Fitting a minibinder to a helix and a strand edge

How does a small protein grip a surface that is partly greasy and partly polar? Our site, on L-2-amino-thiazoline-4-carboxylic acid hydrolase from Desulfocurvibacter africanus, sets a helix beside a strand and neighboring loops. Its nonpolar side chains invite burial, while its polar groups need new partners if a binder displaces their water.

The target sequence is: MPLLTQTEQRRFEADILRRVFETLIDRIGRAEALKVIGEATRDVAREAGKALAESCDTTPNLPHFATVVNTWRSGRSLDIGKFEIGLDKMRVVIKRCAHIDAYRELGLPDDLACQLACVREEAFAEGYSTRLSFKRPTSICQDNKPCELIYTWK

The starting binder, 65 residues long, is: SSTEIIAEANEPDQLLQVKYTLKDGSIIEAFFKRDENGEFVPIQIFRLKDGKLTSVTEPLEEALQ

Modelled complex:
């Protein structure tokens, strides 16, 4: 049996995700369905953030956090327009996200795409440290604007 | 080997972040702060090798070989 192309893989994933979402809508309504999916996505991201903090050979800090976030850029899944870091603040502007692009191309609604992808940034930071806070004034999936991510270390 | 600027320091409170990709494929990421004379000094250096991220305690020049 031949291997699936990336396009076929994305369609299969979207079909499964859409069917899960639709089934949840039938059982508990649309708002609760989004919440359930978002909670699951956030739980996974939070666990990953905690694991990153536990892997730190020194005390967790903003440069350590930024280094790992930047390794995600090299996979070409994010088109970063601006990246600024200080001792207690980091600001990232994302012009395009490959995950959001793929979900839109395959017909998933933007609010579901947000719950499958965009909620991960906040949850990851929460899992990393209680001293790390997150804000997203603008986003691709909600505003059709570049995502602005603001991390603050307290 | 290659060098990439990840974050420029356009304001006094910003850090310069530079990524060095070494010949063996490992990565050094260095963070620099401006001192009182406006010169960049390294304040944190990491090595990513074999999937592990560790702090670098030797001078940047030695870490880069």
């Amino acid at each position: 049996m031949p291997l699936l192309t990336q396009t076929e893989q994305r369609r299969f994933e979207a079909d499964i995700l859409r069917r899960v979402f639709e089934t949840l809508i039938d059982r508990i309504g649309r708002a609760e369905a989004l919440k359930v999916i978002g909670e699951a996505t956030r739980d996974v991201a939070r666990e990953a953030g905690k694991a990153l903090a536990e892997s730190c050979d020194t005390t967790p800090n903003l440069p350590h956090f930024a280094t790992v976030v930047n390794t995600w850029r090299s996979g070409r899944s994010l088109d970063i327009g601006k990246f600024e870091i200080g001792l207690d603040k980091m600001r990232v502007v994302i012009k395009r996200c490959a995950h959001i692009d793929a979900y839109r191309e395959l017909g998933l609604p933007d609010d579901l795409a947000c719950q499958l992808a965009c909620v991960r940034e906040e949850a990851f930071a929460e899992g990393y440290s209680t001293r790390l806070s997150f804000k997203r004034p603008t986003s691709i999936c909600q505003d059709n604007k570049p995502c602005e991510l603001i991390y603050t270390w307290k | 080997s290659s060098t990439e600027i990840i974050a420029e320091a356009n304001e006094p409170d910003q850090l310069l972040q530079v990524k060095y990709t070494l010949k063996d494929g490992s990565i050094i990421e260095a963070f620099f702060k401006r001192d009182e004379n406006g010169e960049f000094v390294p304040i944190q250096i990491f090595r990513l090798k074999d999937g592990k991220l560790t702090s670098v305690t030797e001078p940047l020049e030695e870490a880069l070989q």

Every structure and every effect on binding described here is computed, not measured. Each mutant carries one swap in the binder and is compared with the parent, the best design so far.

At the outset, the binder's I6 and A7 rest on the target's strand residue F83, and its L15 pairs backbone to backbone with the target's I85. The binder's Q17, E29, F31, F46 and L53 meet the target helix that includes P63 through N70, and its S55 hydrogen-bonds to the target's D57.

How does L48T look for binding? Promising: predicted binding improves. Neither leucine nor threonine at this fourth-strand position keeps steady contact with the target, although the binder's Q44 now leans on the target's P63. Threonine suits strands and may help indirectly, but the contacts leave the gain largely unexplained. This mutant becomes the parent.

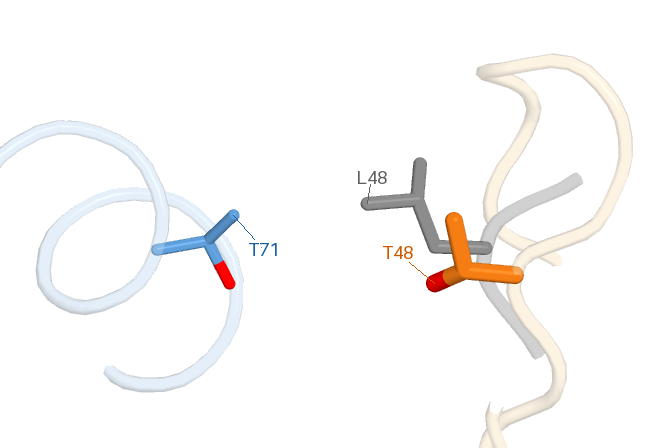
L48T near the target's T71, with the old side chain gray, the new one orange and target residues blue. In every panel, a dashed line is a polar contact in that particular model; only those that persist from model to model count as bonds in the text.

Is F46R better than the parent, worse or the same? Far worse, by prediction. The fourth-strand phenylalanine lies against the target's P63, H64 and T67, whereas the arginine mutant cannot be placed reliably at all. A flexible, charged chain is probably a poor substitute for a flat ring here, and the swap is dropped.

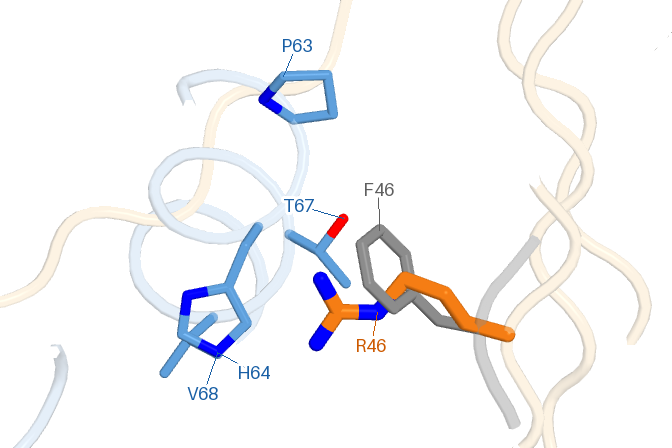
F46R laid onto the parent's pose, with the target's P63, H64, T67 and V68.

After I6A, does the binder attach better? No, it is predicted to attach much less well. Isoleucine in the first strand touches the target's F83, and with alanine no convincing complex emerges. A lone methyl group presumably covers too little of that ring, so I6 stays.

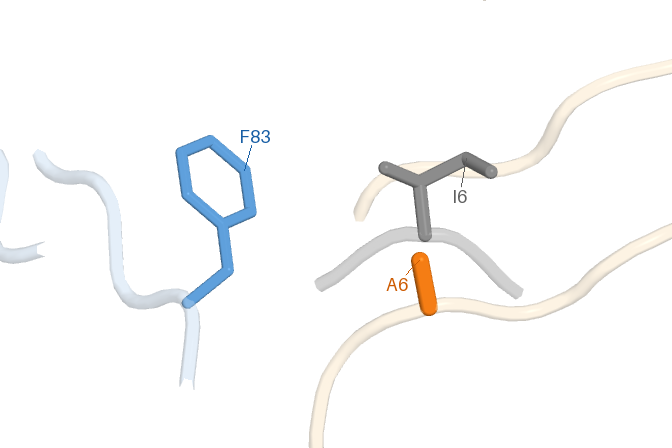
I6A superimposed on the parent's pose, beside the target's F83.

Does K19Q improve affinity? Yes, predicted affinity rises. The second-strand lysine has no lasting partner on the target, but glutamine hydrogen-bonds to the target's N70, plausibly because amides can both donate and accept. The binder's first strand also engages: E4 forms a salt bridge with the target's R73, I6 makes a backbone hydrogen bond with F83, and E8 touches K82. The parent now carries L48T and K19Q.

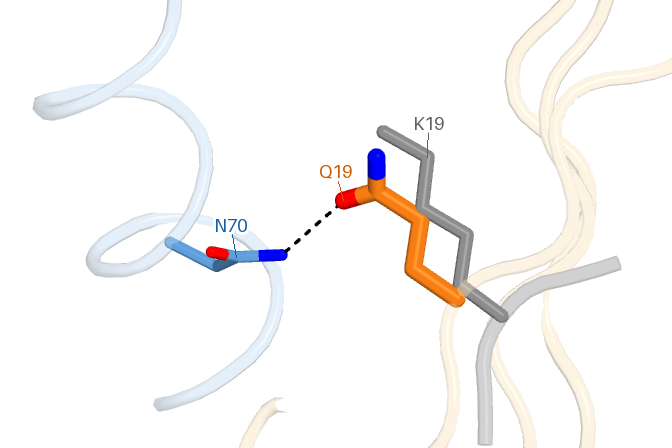
K19Q and the target's N70.

Would you rate Q44W positive, negative or null for affinity? Negative, the prediction says. Glutamine, in the fourth strand, hydrogen-bonds to the target's N61 and touches P63. Tryptophan spreads over T58, N61 and P63 without that bond, while the binder loses its I6 backbone bond and E8 contact. The bulky ring may disturb the fit, and it is not kept.

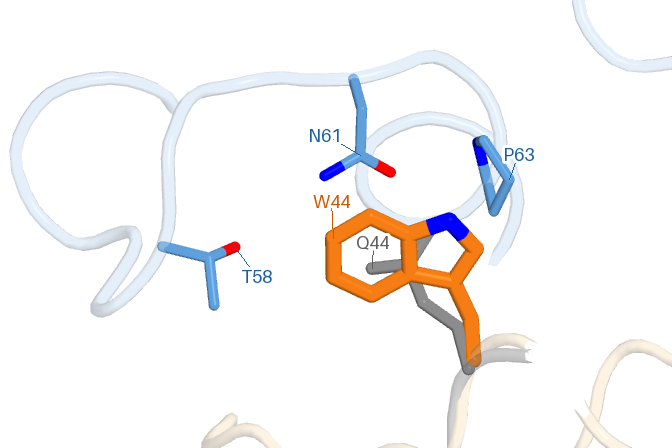
Q44W with the target's T58, N61 and P63.

What does T54S do for binding? Nothing remarkable: predicted binding is unchanged. Both side chains only graze the target's D57 from the fifth strand, so the methyl group seems to matter little. The binder's L15 loses its packing against the target's I85 at no evident cost, and the parent stands.

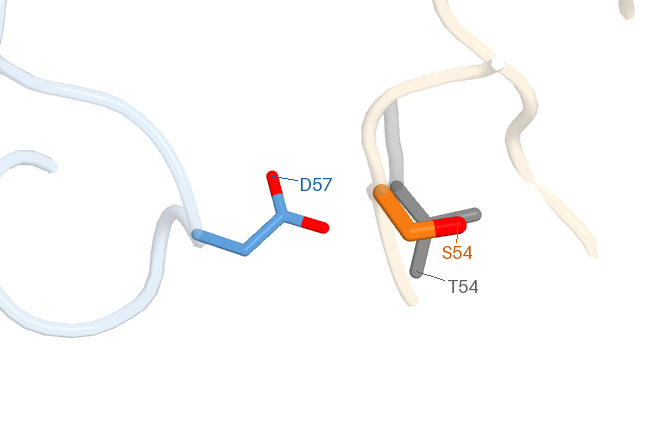
T54S next to the target's D57.

Does E29A come out better, worse or the same? Worse, in the model. The third-strand glutamate lies against the target's T67 and N70 and hydrogen-bonds to the latter, while alanine holds neither. The first-strand contacts that came with K19Q vanish too. Reaching the helix seems to take a longer, polar side chain, so E29 remains.

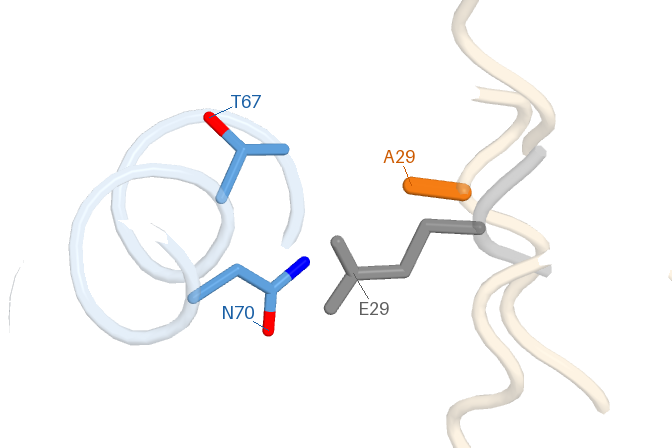
E29A with the target's T67 and N70.

Does the binder hold on better after F46L? No, its predicted hold weakens. Of the target's P63, H64 and T67, leucine retains only H64. The binder's K33 and L53 pick up the target's L87 and H64, but its E4 salt bridge and I6 backbone bond go. Read alongside F46R, this suggests that the ring's broad shape matters as well as its greasiness. Phenylalanine stays.

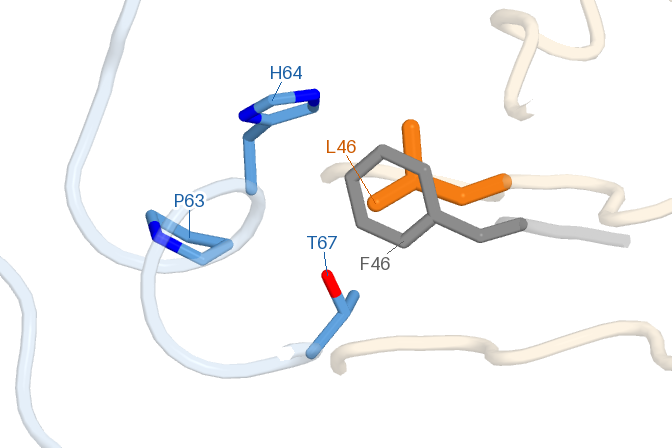
F46L facing the target's P63, H64 and T67.

Is affinity improved by F31Y? No, computed affinity drops. The third-strand phenylalanine nestles against the target's P63, A66 and I85. Tyrosine adds a hydrogen bond to the P63 backbone but gives up A66, and the binder's I6 and E8 lose contacts. In this parent the new bond apparently fails to pay for the rearrangement, and the swap is set aside.

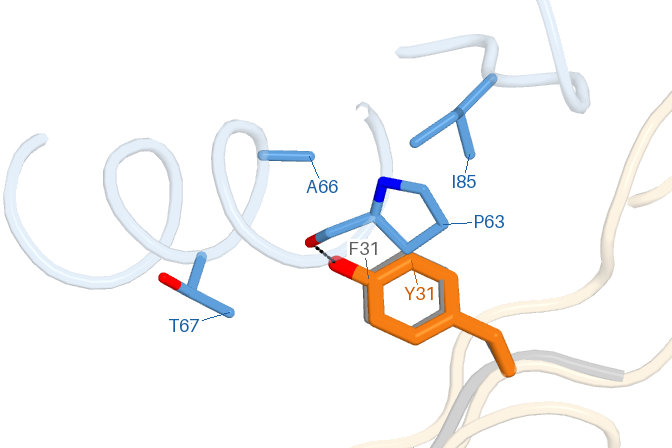
F31Y among the target's P63, A66, T67 and I85.

Is Q44M positive, negative or null for affinity? Strongly negative, as modelled. The binder shifts its position, and methionine touches the target's V20 in place of glutamine's partners, N61 and P63. The E4 salt bridge, I6 backbone bond and E8 contact are also lost. A nonpolar side chain here may favor a different, poorer seating, so the parent is unchanged.

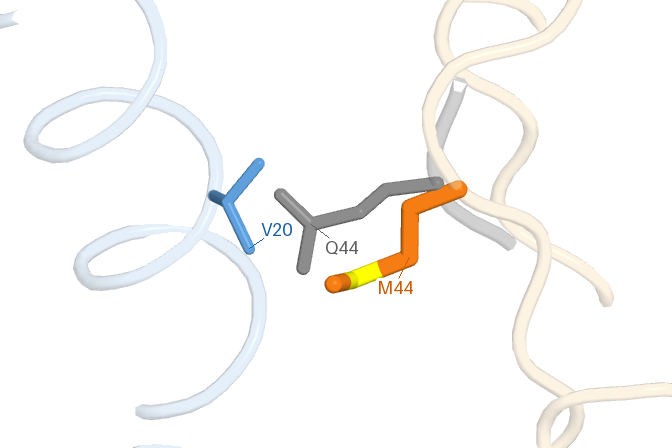
Q44M and the target's V20, with the old binder laid onto the new pose.

How does binding look with Q17H? Much the same, by prediction. In this parent the second-strand glutamine only brushes the target's A66, N70, F83 and I85. Histidine settles against N70, but the binder's I6 backbone bond and its A7 and E8 contacts disappear. Gains and losses may cancel, and the swap is not adopted.

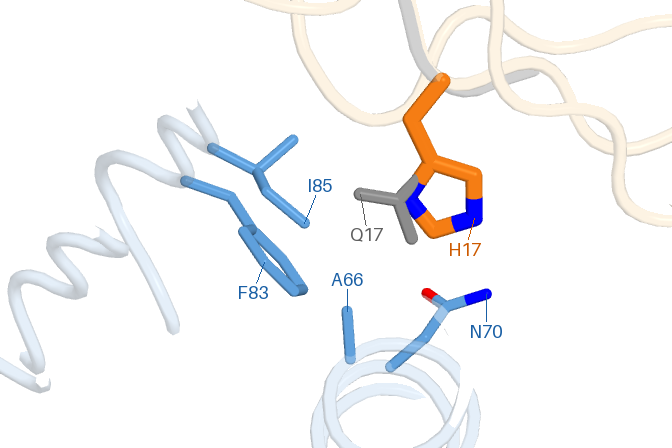
Q17H with the target's A66, N70, F83 and I85.

Is Q17Y better, worse or no different? Better, the model predicts. Where glutamine makes glancing contact, tyrosine packs against the target's N70, F83 and I85 and hydrogen-bonds to N70. Its larger ring seems to span helix and strand as histidine does not. The binder's I6 backbone bond and E8 contact go here as well, so neither appears essential. Q17Y joins L48T and K19Q in the parent.

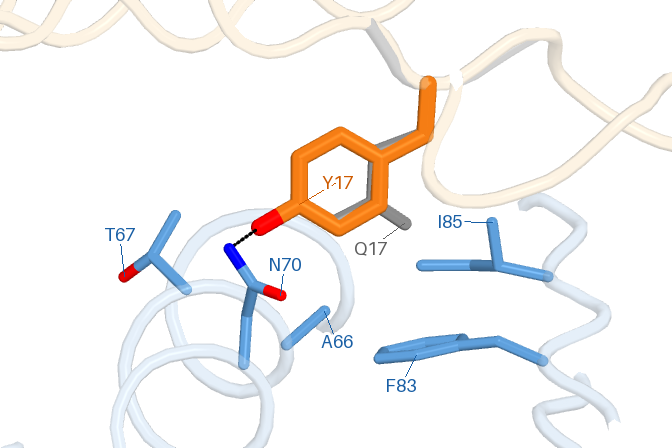
Q17Y with the target's A66, T67, N70, F83 and I85.

With Y17 in place, does F31Y make the binder attach better? No, it is expected to attach about as before. Phenylalanine now touches the target's P63, A66, T67 and I85. Tyrosine keeps its packing on P63 and I85 and hydrogen-bonds to the P63 backbone and to T67. The extra bonding may offset the lost packing this time, a reminder that a swap's effect depends on its surroundings. F31 is retained.

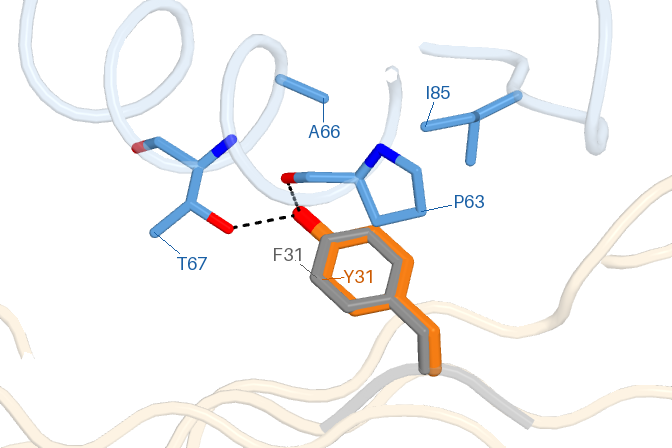
F31Y in the Y17 parent, with the target's P63, A66, T67 and I85.

Does L15F raise affinity? No, predicted affinity is steady. Either loop residue bonds to the backbone of the target's I85 and lies along I85, G86 and L87. A backbone bond needs no particular side chain, and the ring finds no new partner, which may explain the tie. Leucine stays.

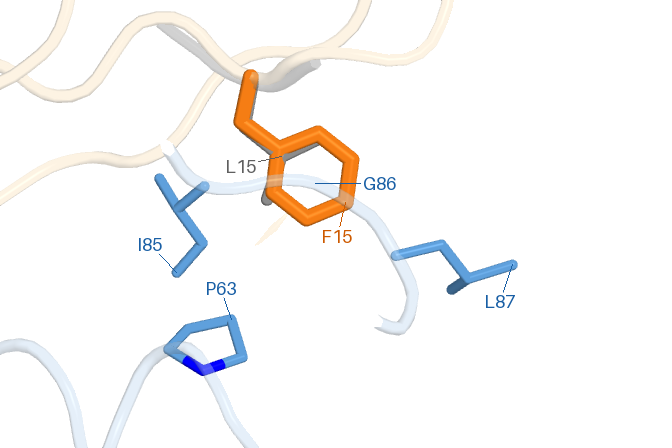
L15F with the target's P63, I85, G86 and L87.

Should Q44E be rated positive, negative or null? Null for predicted affinity. Glutamine's hydrogen bond to the target's N61 gives way to glutamate resting on P63. That bond thus looks dispensable, and modest size with a polar tip may be what tryptophan and methionine lack. The parent keeps Q44.

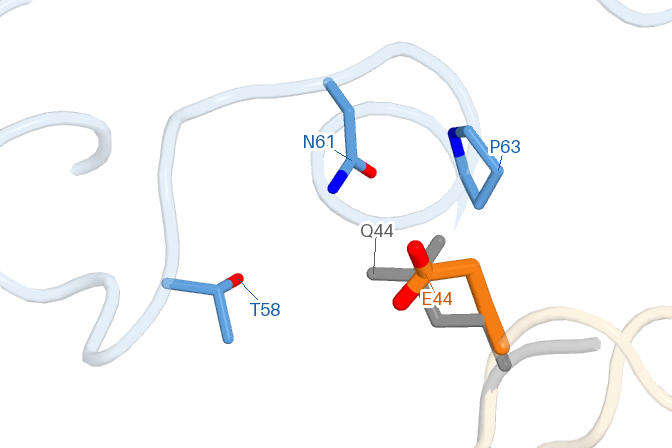
Q44E near the target's T58, N61 and P63.

How does E29Q look for binding? Unremarkable, with no predicted change. Glutamine still lies on the target's T67, but hydrogen-bonds to its backbone instead of to N70, and the binder's Y17 shifts from N70 to the target's A66. Set against E29A, this implies that reach and polarity count for more than charge. The swap is not carried forward.

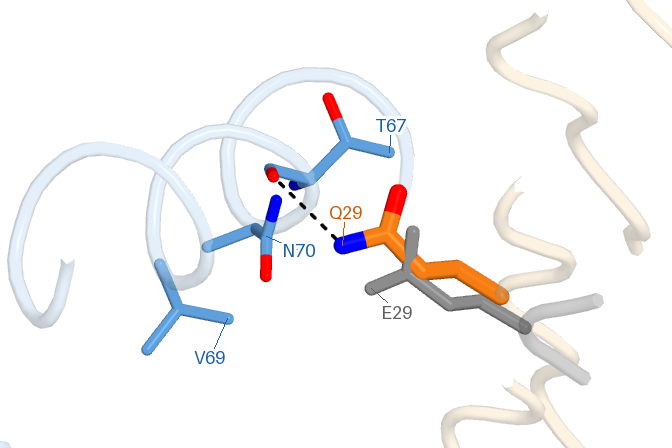
E29Q with the target's T67, V69 and N70.

The best design overall combines L48T, K19Q and Q17Y. It has a confidently modelled interface and is predicted to bind far better than the starting binder.

Its sequence is: SSTEIIAEANEPDQLLYVQYTLKDGSIIEAFFKRDENGEFVPIQIFRTKDGKLTSVTEPLEEALQ

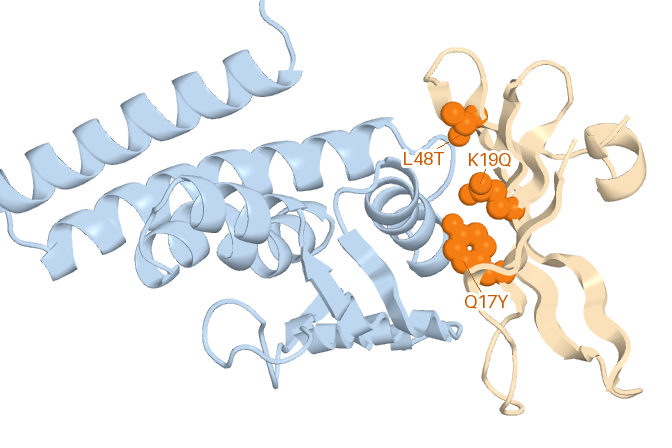
The final complex, with the target pale blue, the binder pale orange and the side chains that differ from the start as orange spheres.

So what does this target want? The predictions favor a nonpolar core in the binder: isoleucine at 6 against the target's F83, phenylalanine at 46 over P63, H64 and T67, and phenylalanine at 31 between helix and strand, where tyrosine at best breaks even. Leucine or phenylalanine serves at 15, whose backbone pairs with the target's I85.

Around the target's N70 they favor hydrogen-bonding partners: tyrosine at 17, which also covers F83 and I85, and glutamine at 19, with glutamate or glutamine nearby at 29. Binder position 44 suits glutamine or glutamate, and threonine is preferred at 48 for reasons the contacts do not reveal. The binder's E4 and S55 add polar links to the target's R73 and D57, though neither is tested by a swap. The predictions argue against trimming 6 or 29 to alanine, replacing the ring at 46 with leucine or arginine, and putting tryptophan or methionine at 44.